# Shaping a minibinder against ribosomal protein uS19

The target is small ribosomal subunit protein uS19 from Macrococcus, possibly just one domain of it. Its site consists mostly of β-strands, with adjoining loops.

Target sequence: MLEMPICATDMCIYQSPEVEGKTQIYSFCGEVRIIDERAEKLLDQTLIFFGSNIKTRRQSAKVLTRHMHHLPIIIEPSIEWMYYPIHQSKTHFQLFIQHQMIYHFEGKKDQTRIFFINNMELVVPQNINFIHKQHQKALLLADLQSKIIKRQLHLSNYR

Starting 63-residue minibinder: MKFEYRSRYSKDTGYAVFEFFAKDKKGKTYQRLYFGKPTEKEFEKKAEKELKEFLEFFKEVKK

The two are predicted to dock like this:
């Protein structure tokens, strides 16, 4: 069977802007894995283990949040395992981060410093308002998904 | 005690990546990853600035 390329302790998924299209995965333990594949493909391959795919997760996110663009991608909602984009281009540069692995943001002139729980720091050329918006989309999606699950659990208990 | 630094500039896309990695004697890791779009003229200055900033941060941690 296919090996799962991304695990729940992976904090940052970076597809290099260089020609090769390789993806670097930064884990909580400080390990960096380099995989010769596109970031979205790796997310899709991981989702197979949860009976889903990236297209389906994006469609669900659109329905639930009513946002159309730059949507978070849930891997497994029961543990709030999800990634959201903070940079996407069509071909060369994609950057996804996991909301649970972040404890702080700092804005500094047209760039944001992101502090991860393991002392990793990520600086991106995005203003902090954009980063906050992306983070809030992820929180909203997690909340909405949780409410749906809790409602169905509640209904099944009153049969 | 151990320190690693890597920097890359893509002339095709204009993106620069700077990667810094350090580990103290207790085994705690410190990482900084920077993405930017400096011009080719600005790349070397930016790289030197980011490296200096990280080295100063790491020296404070080692104390």

Nothing here comes from a binding measurement; every structure and outcome is a prediction.

Initially, the binder's third strand pairs with the target backbone at Glu121 and Val123, while binder Tyr15 reaches over from the second strand. Each mutant is compared with the parent, the best design so far. Swaps always name binder residues.

## p.Tyr30Glu/p.Leu33Phe/p.Phe35Met

Is p.Tyr30Glu/p.Leu33Phe/p.Phe35Met tolerated without loss of predicted affinity?

No, predicted affinity falls sharply, and the mutant cannot be placed reliably. In the parent's third strand, Tyr30 rests against target Asn119, Leu33 against target Tyr26, Met120 and Leu122, and Phe35 against a hydrophobic patch including target Tyr14 and Phe93. Disturbing them together may spoil the strand's fit.

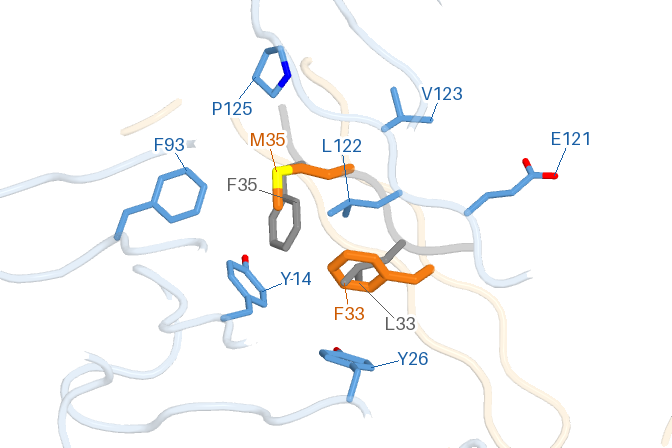
The p.Leu33Phe and p.Phe35Met swaps near target Tyr14, Tyr26, Phe93 and Leu122, with old side chains gray, new ones orange and target residues blue. Dashes in these pictures mark polar contacts in a single prediction; the text follows the consensus of the predictions, so the two can differ.

## p.Tyr15Phe/p.Glu19Ala

Can p.Tyr15Phe/p.Glu19Ala be regarded as beneficial?

No, it is predicted to be detrimental. Binder Phe15 still meets target His87 and Phe93 and trades Pro17 for Pro125, but lacks the hydroxyl that hydrogen-bonds to His87. Binder Glu19 only grazes target Gln24 and Tyr26, and alanine has no lasting contact. The missing bond is a plausible cause.

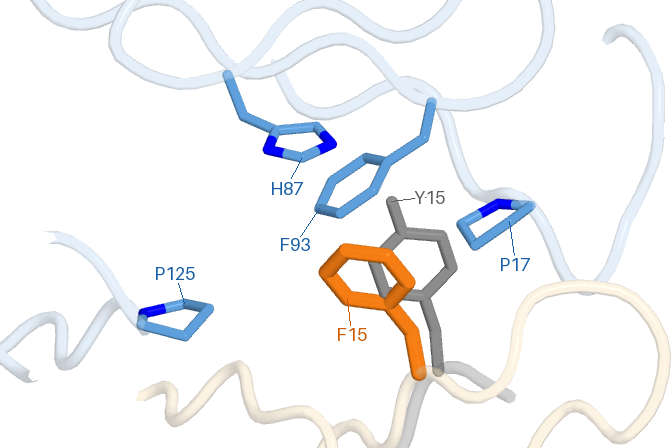
The p.Tyr15Phe swap beside target Pro17, His87, Phe93 and Pro125.

## p.Glu19Met/p.Leu33Asn

Which is predicted to bind more tightly, p.Glu19Met/p.Leu33Asn or the parent?

The parent, by far; the mutant has no dependable placement. Binder Glu19 is peripheral, but Leu33 lies against target Tyr26, Met120 and Leu122, where a polar asparagine probably fits poorly.

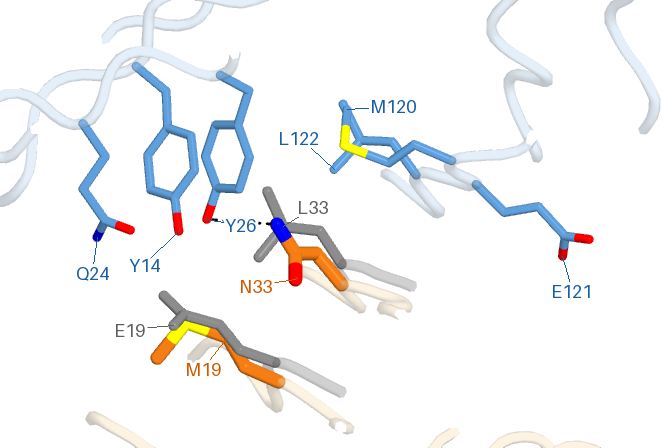
The p.Glu19Met and p.Leu33Asn swaps near target Gln24, Tyr26 and Leu122.

## p.Phe35Val/p.Gly36Met

Should I prioritize p.Phe35Val/p.Gly36Met when choosing binders to make?

Yes, predicted binding rises greatly, and this becomes the parent. Binder Val35 keeps target Tyr14, Phe93 and the backbone pairing with Val123, giving up Leu95, Leu122 and Val124 while gaining Pro125. Met36 leans on target Val123, whereas glycine only brushed Pro125. Binder Arg8 also gains a salt bridge to target Glu18. Valine favors strands, and both residues may seat this one better, though their shares cannot be separated.

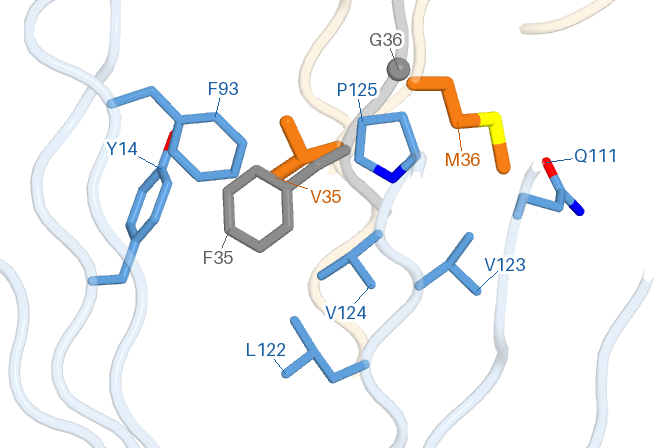
The p.Phe35Val and p.Gly36Met swaps among target Tyr14, Phe93, Val123 and Pro125.

## p.Met1Gly/p.Ser7Tyr/p.Lys28Arg

Is it true that p.Met1Gly/p.Ser7Tyr/p.Lys28Arg leaves predicted binding unaffected?

No, predicted binding rises, and all three swaps are kept. None of the new residues holds a steady target contact, and of the old ones only Lys28 skims target Asn119. Binder Thr29 and Gln31 gain backbone hydrogen bonds with Asn119, so the benefit may be indirect, through longer strand pairing.

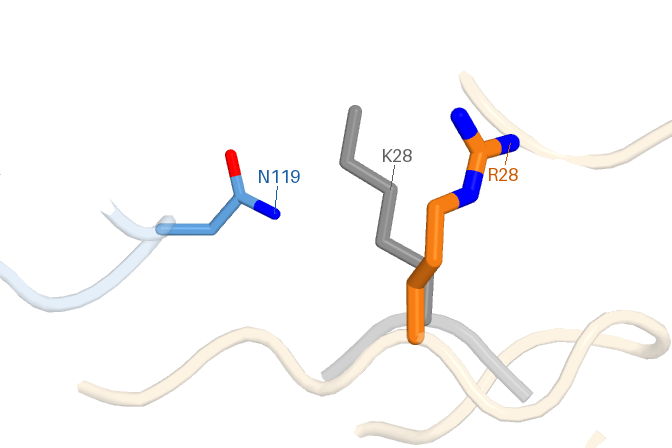
The p.Lys28Arg swap near target Asn119.

## p.Tyr15Phe/p.Lys37Ser

Is the target expected to be bound less tightly after p.Tyr15Phe/p.Lys37Ser?

Yes, much less tightly in the model. Binder position 15 again loses its hydrogen bond to target His87, despite a new contact with Thr91. In the loop after the third strand, short Ser37 scarcely reaches target Pro125, which lysine lies against. Both losses may matter.

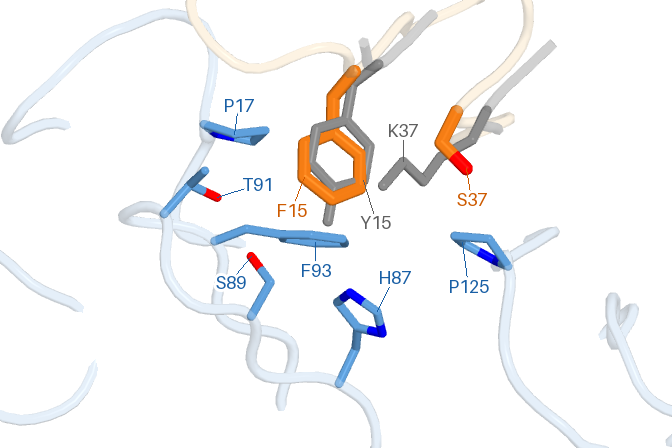
The p.Tyr15Phe and p.Lys37Ser swaps near target His87, Thr91, Phe93 and Pro125.

## p.Thr29Asn/p.Val35Trp

Does predicted affinity survive p.Thr29Asn/p.Val35Trp?

No, it drops steeply, with no trustworthy pose. The parent's Thr29 touches target Gly30, and its Val35 nestles against target Tyr14, Phe93 and Pro125. Tryptophan is probably too bulky there, and asparagine is also a poorer strand former than threonine.

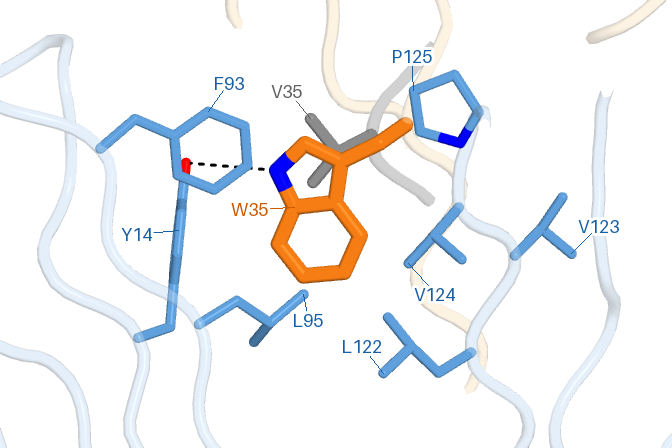
The p.Val35Trp swap among target Tyr14, Phe93, Leu122 and Pro125.

## p.Ser10Gly/p.Met36Asp

Does p.Ser10Gly/p.Met36Asp benefit engagement of the target?

No, the modelled effect is harmful. Binder position 10 only grazes target Glu18 either way. Asp36 gives up methionine's contact with target Val123, a hydrophobic partner ill suited to a carboxylate, and binder Arg8 loses its salt bridge to target Glu18. Glycine might also loosen the first strand.

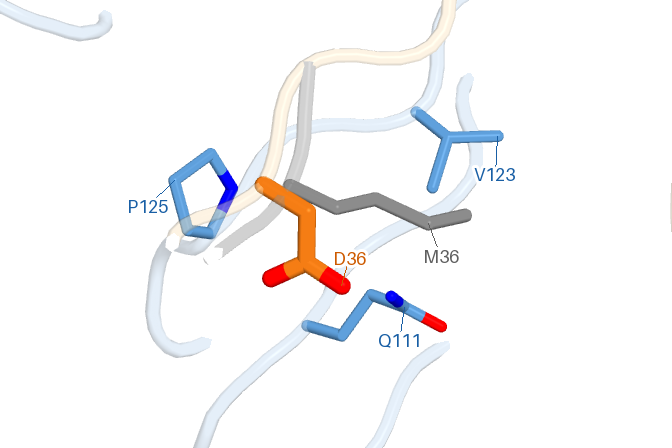
The p.Met36Asp swap near target Gln111, Val123 and Pro125.

## p.Glu19Thr/p.Thr29Ile

Compare p.Glu19Thr/p.Thr29Ile with the parent: which should bind more tightly?

The parent, by a wide predicted margin. Binder Ile29 keeps the contact with target Gly30 but loses the backbone hydrogen bond to Asn119. Thr19 remains marginal, near target Tyr26, and binder Met36 leaves target Val123. These modest changes do not readily explain so large a drop.

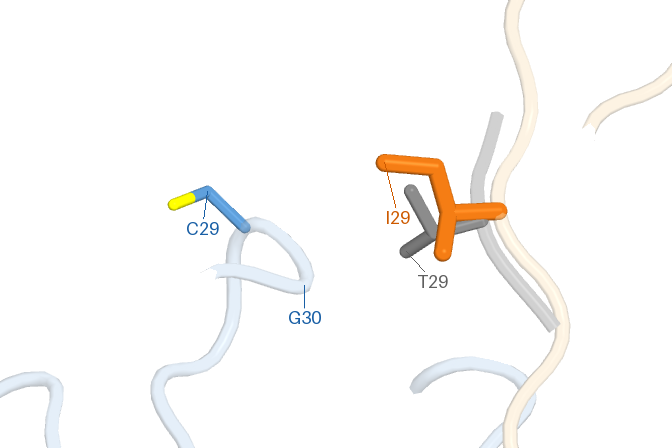
The p.Thr29Ile swap beside target Cys29 and Gly30.

## p.Val17Asp/p.Leu33His

Does p.Val17Asp/p.Leu33His deserve priority?

No, predicted binding falls heavily. Binder Asp17 hydrogen-bonds to target Tyr14, which valine only brushes, and His33 keeps leucine's neighbors while bonding to target Tyr26. However, binder Gln31 and Arg32 lose bonds to the target backbone. The new hydrogen bonds probably fail to repay the cost of stripping water from polar groups beside a hydrophobic surface.

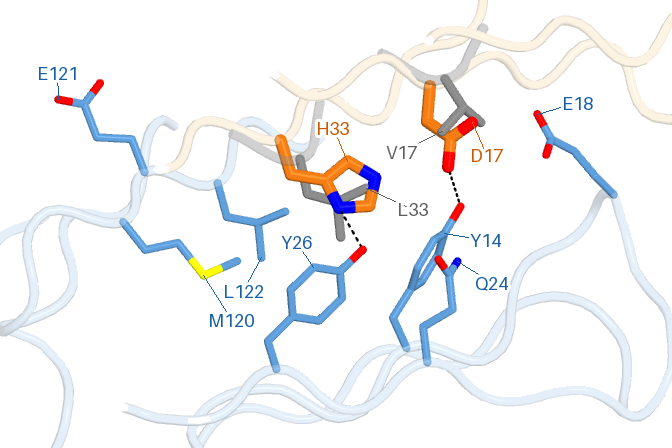
The p.Val17Asp and p.Leu33His swaps near target Tyr14, Tyr26 and Leu122.

## p.Thr29Ile/p.Lys37Arg

Would p.Thr29Ile/p.Lys37Arg leave predicted binding as it is?

No, predicted binding improves, making this the parent. Binder Ile29 again keeps target Gly30 without the Asn119 bond, and Arg37, like lysine, lies against target Pro125. Binder Glu50, on the helix, gains a salt bridge to target Arg113, although binder Arg32 also nears that positive charge. Since Ile29 appeared in a losing mutant, arginine may be the helpful swap, but it is not tested alone.

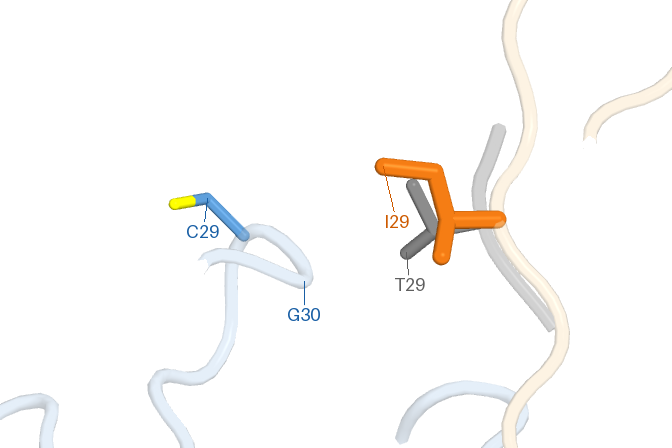
The p.Thr29Ile swap next to target Cys29 and Gly30.

## p.Lys26Asn/p.Arg37Lys

Will p.Lys26Asn/p.Arg37Lys loosen the predicted hold on the target?

Yes, predicted binding is far weaker. Binder loop position 26 has no steady target contact before or after, while Lys37 now only skims target Pro125. This supports a role for arginine's longer reach, though Asn26 could affect the binder's own fold.

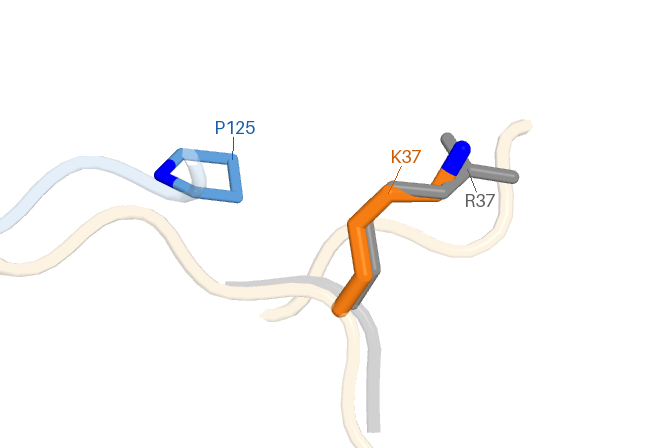
The p.Arg37Lys swap beside target Pro125.

## p.Glu19Phe/p.Arg32Met/p.Glu50Val

Is p.Glu19Phe/p.Arg32Met/p.Glu50Val tolerated with predicted affinity intact?

No, predicted affinity is reduced. Binder Phe19 gains contact with target Tyr26, and Met32 removes the like-charge encounter with target Arg113. But Met32 forfeits the salt bridge to target Glu121 and the bond to Asn119's backbone. Val50 cannot pair with Arg113, though binder Glu53 steps in, and binder Arg8 loses its bridge to target Glu18. The polar losses seem to outweigh the gains.

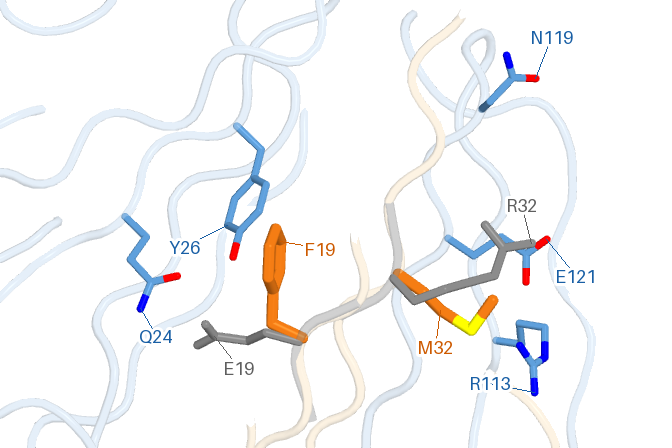
The p.Glu19Phe and p.Arg32Met swaps near target Tyr26, Arg113, Asn119 and Glu121.

## p.Val17Asp/p.Leu33Lys/p.Val35Ala

Can p.Val17Asp/p.Leu33Lys/p.Val35Ala be counted as beneficial?

No, it is computed to be highly detrimental, and the mutant finds no convincing placement. The parent's Val17, Leu33 and Val35 all lie near target Tyr14. Introducing charges there while trimming valine to alanine probably dismantles the hydrophobic center of the interface.

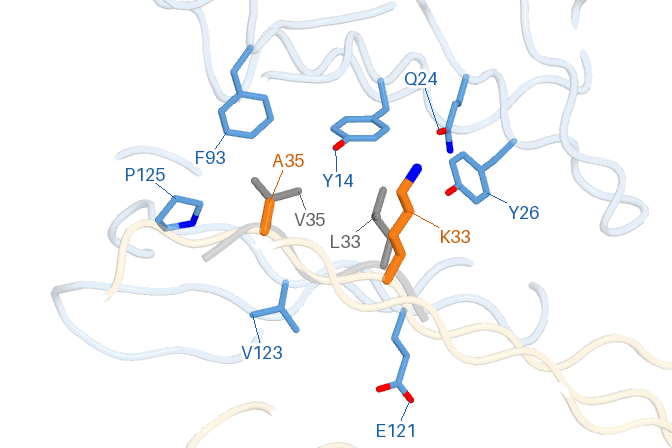
The p.Leu33Lys and p.Val35Ala swaps, overlaid on the parent's pose, near target Tyr14, Tyr26 and Phe93.

## p.Ser10Asp/p.Gln31Arg

Which has the tighter predicted binding, p.Ser10Asp/p.Gln31Arg or the parent?

The parent is predicted to bind much more tightly. Binder Arg31 preserves glutamine's hydrogen bonds and its contact with target Met120, adding target Tyr26 and Val32, awkward company for a charge. Asp10 replaces a serine near target Glu18 and may repel it, which would fit the loss of binder Arg8's salt bridge there.

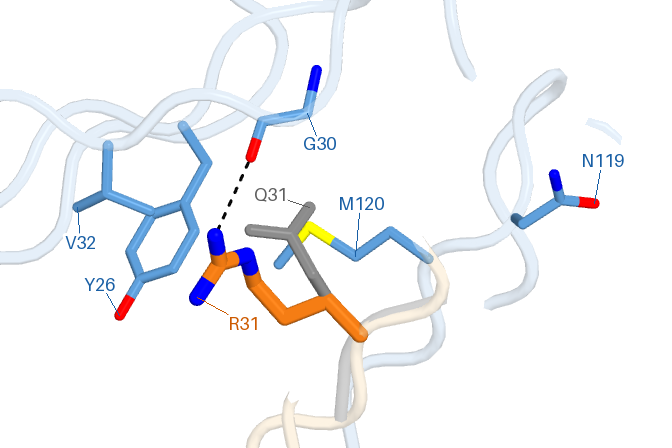
The p.Gln31Arg swap among target Tyr26, Gly30, Val32 and Met120.

## p.Val17Thr/p.Val35Ile

Should p.Val17Thr/p.Val35Ile move up the queue of binders to make?

No, predicted binding falls steeply. Binder Thr17 turns faint contacts into hydrogen bonds with target Tyr14 and Glu18, and Ile35 adds target Leu95 and Pro125 to valine's partners. Yet binder Arg8 loses its bridge to target Glu18, and binder Arg32 its bond to target Asn119. The extra contacts may come at the price of a shifted fit.

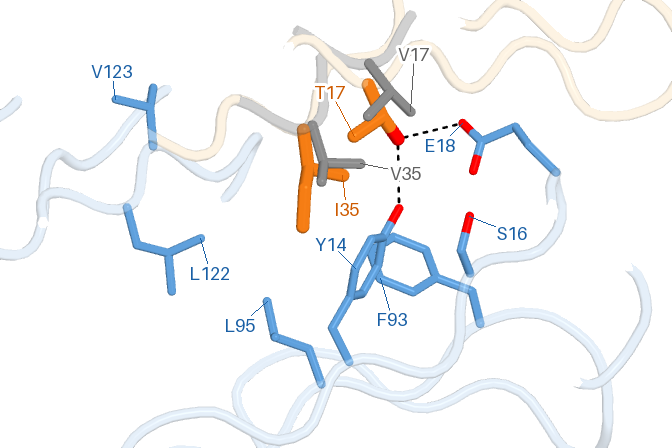
The p.Val17Thr and p.Val35Ile swaps near target Tyr14, Glu18, Phe93 and Leu95.

## p.Tyr30His/p.Val35Ile

Is it true that p.Tyr30His/p.Val35Ile makes no difference to predicted binding?

No, predicted binding drops greatly. Binder His30 meets target Asn119 as tyrosine does, and Ile35 adds target Pro125, while binder Glu50 loses its bridge to target Arg113. The contacts explain little, but isoleucine's presence in another heavy loss suggests that even one extra carbon is unwelcome here.

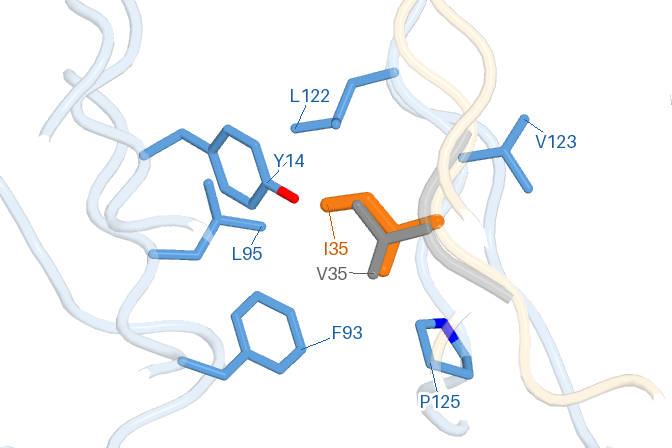
The p.Val35Ile swap among target Tyr14, Phe93, Leu95 and Pro125.

## What the target wants

The best design carries p.Met1Gly/p.Ser7Tyr/p.Lys28Arg/p.Thr29Ile/p.Phe35Val/p.Gly36Met/p.Lys37Arg. It is predicted to bind far better than the start, with a confidently modelled interface.

Final sequence: GKFEYRYRYSKDTGYAVFEFFAKDKKGRIYQRLYVMRPTEKEFEKKAEKELKEFLEFFKEVKK

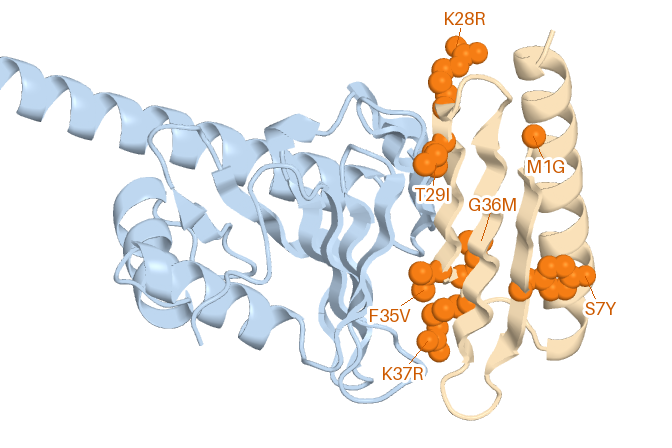
The whole final complex, with the target pale blue, the binder pale orange and side chains that differ from the start as orange spheres.

The predictions favor a binder strand paired with the target backbone at Asn119, Glu121 and Val123. Along it, they favor neutral Gln31 by target Gly30 and Met120, hydrophobic Leu33 against target Tyr14, Tyr26 and Leu122, and compact Val35 against target Tyr14 and Phe93. Binder Tyr30 covers target Asn119, Tyr34 meets target Arg113 and Val123, and the long Arg37 reaches target Pro125.

Around this core, they favor binder Tyr15, with its hydroxyl for target His87, and complementary charges: binder Arg8 with target Glu18, Arg32 with target Glu121, and Glu50 with target Arg113.

The predictions discourage polar or charged replacements for binder Val17 and Leu33, anything larger or smaller than valine at 35, and aspartate at 10 or 36. Every mutant replacing binder Glu19 also fares worse, despite its faint contacts. Because swaps always come in groups, these preferences are inferences, and added contacts alone are a poor guide to predicted binding.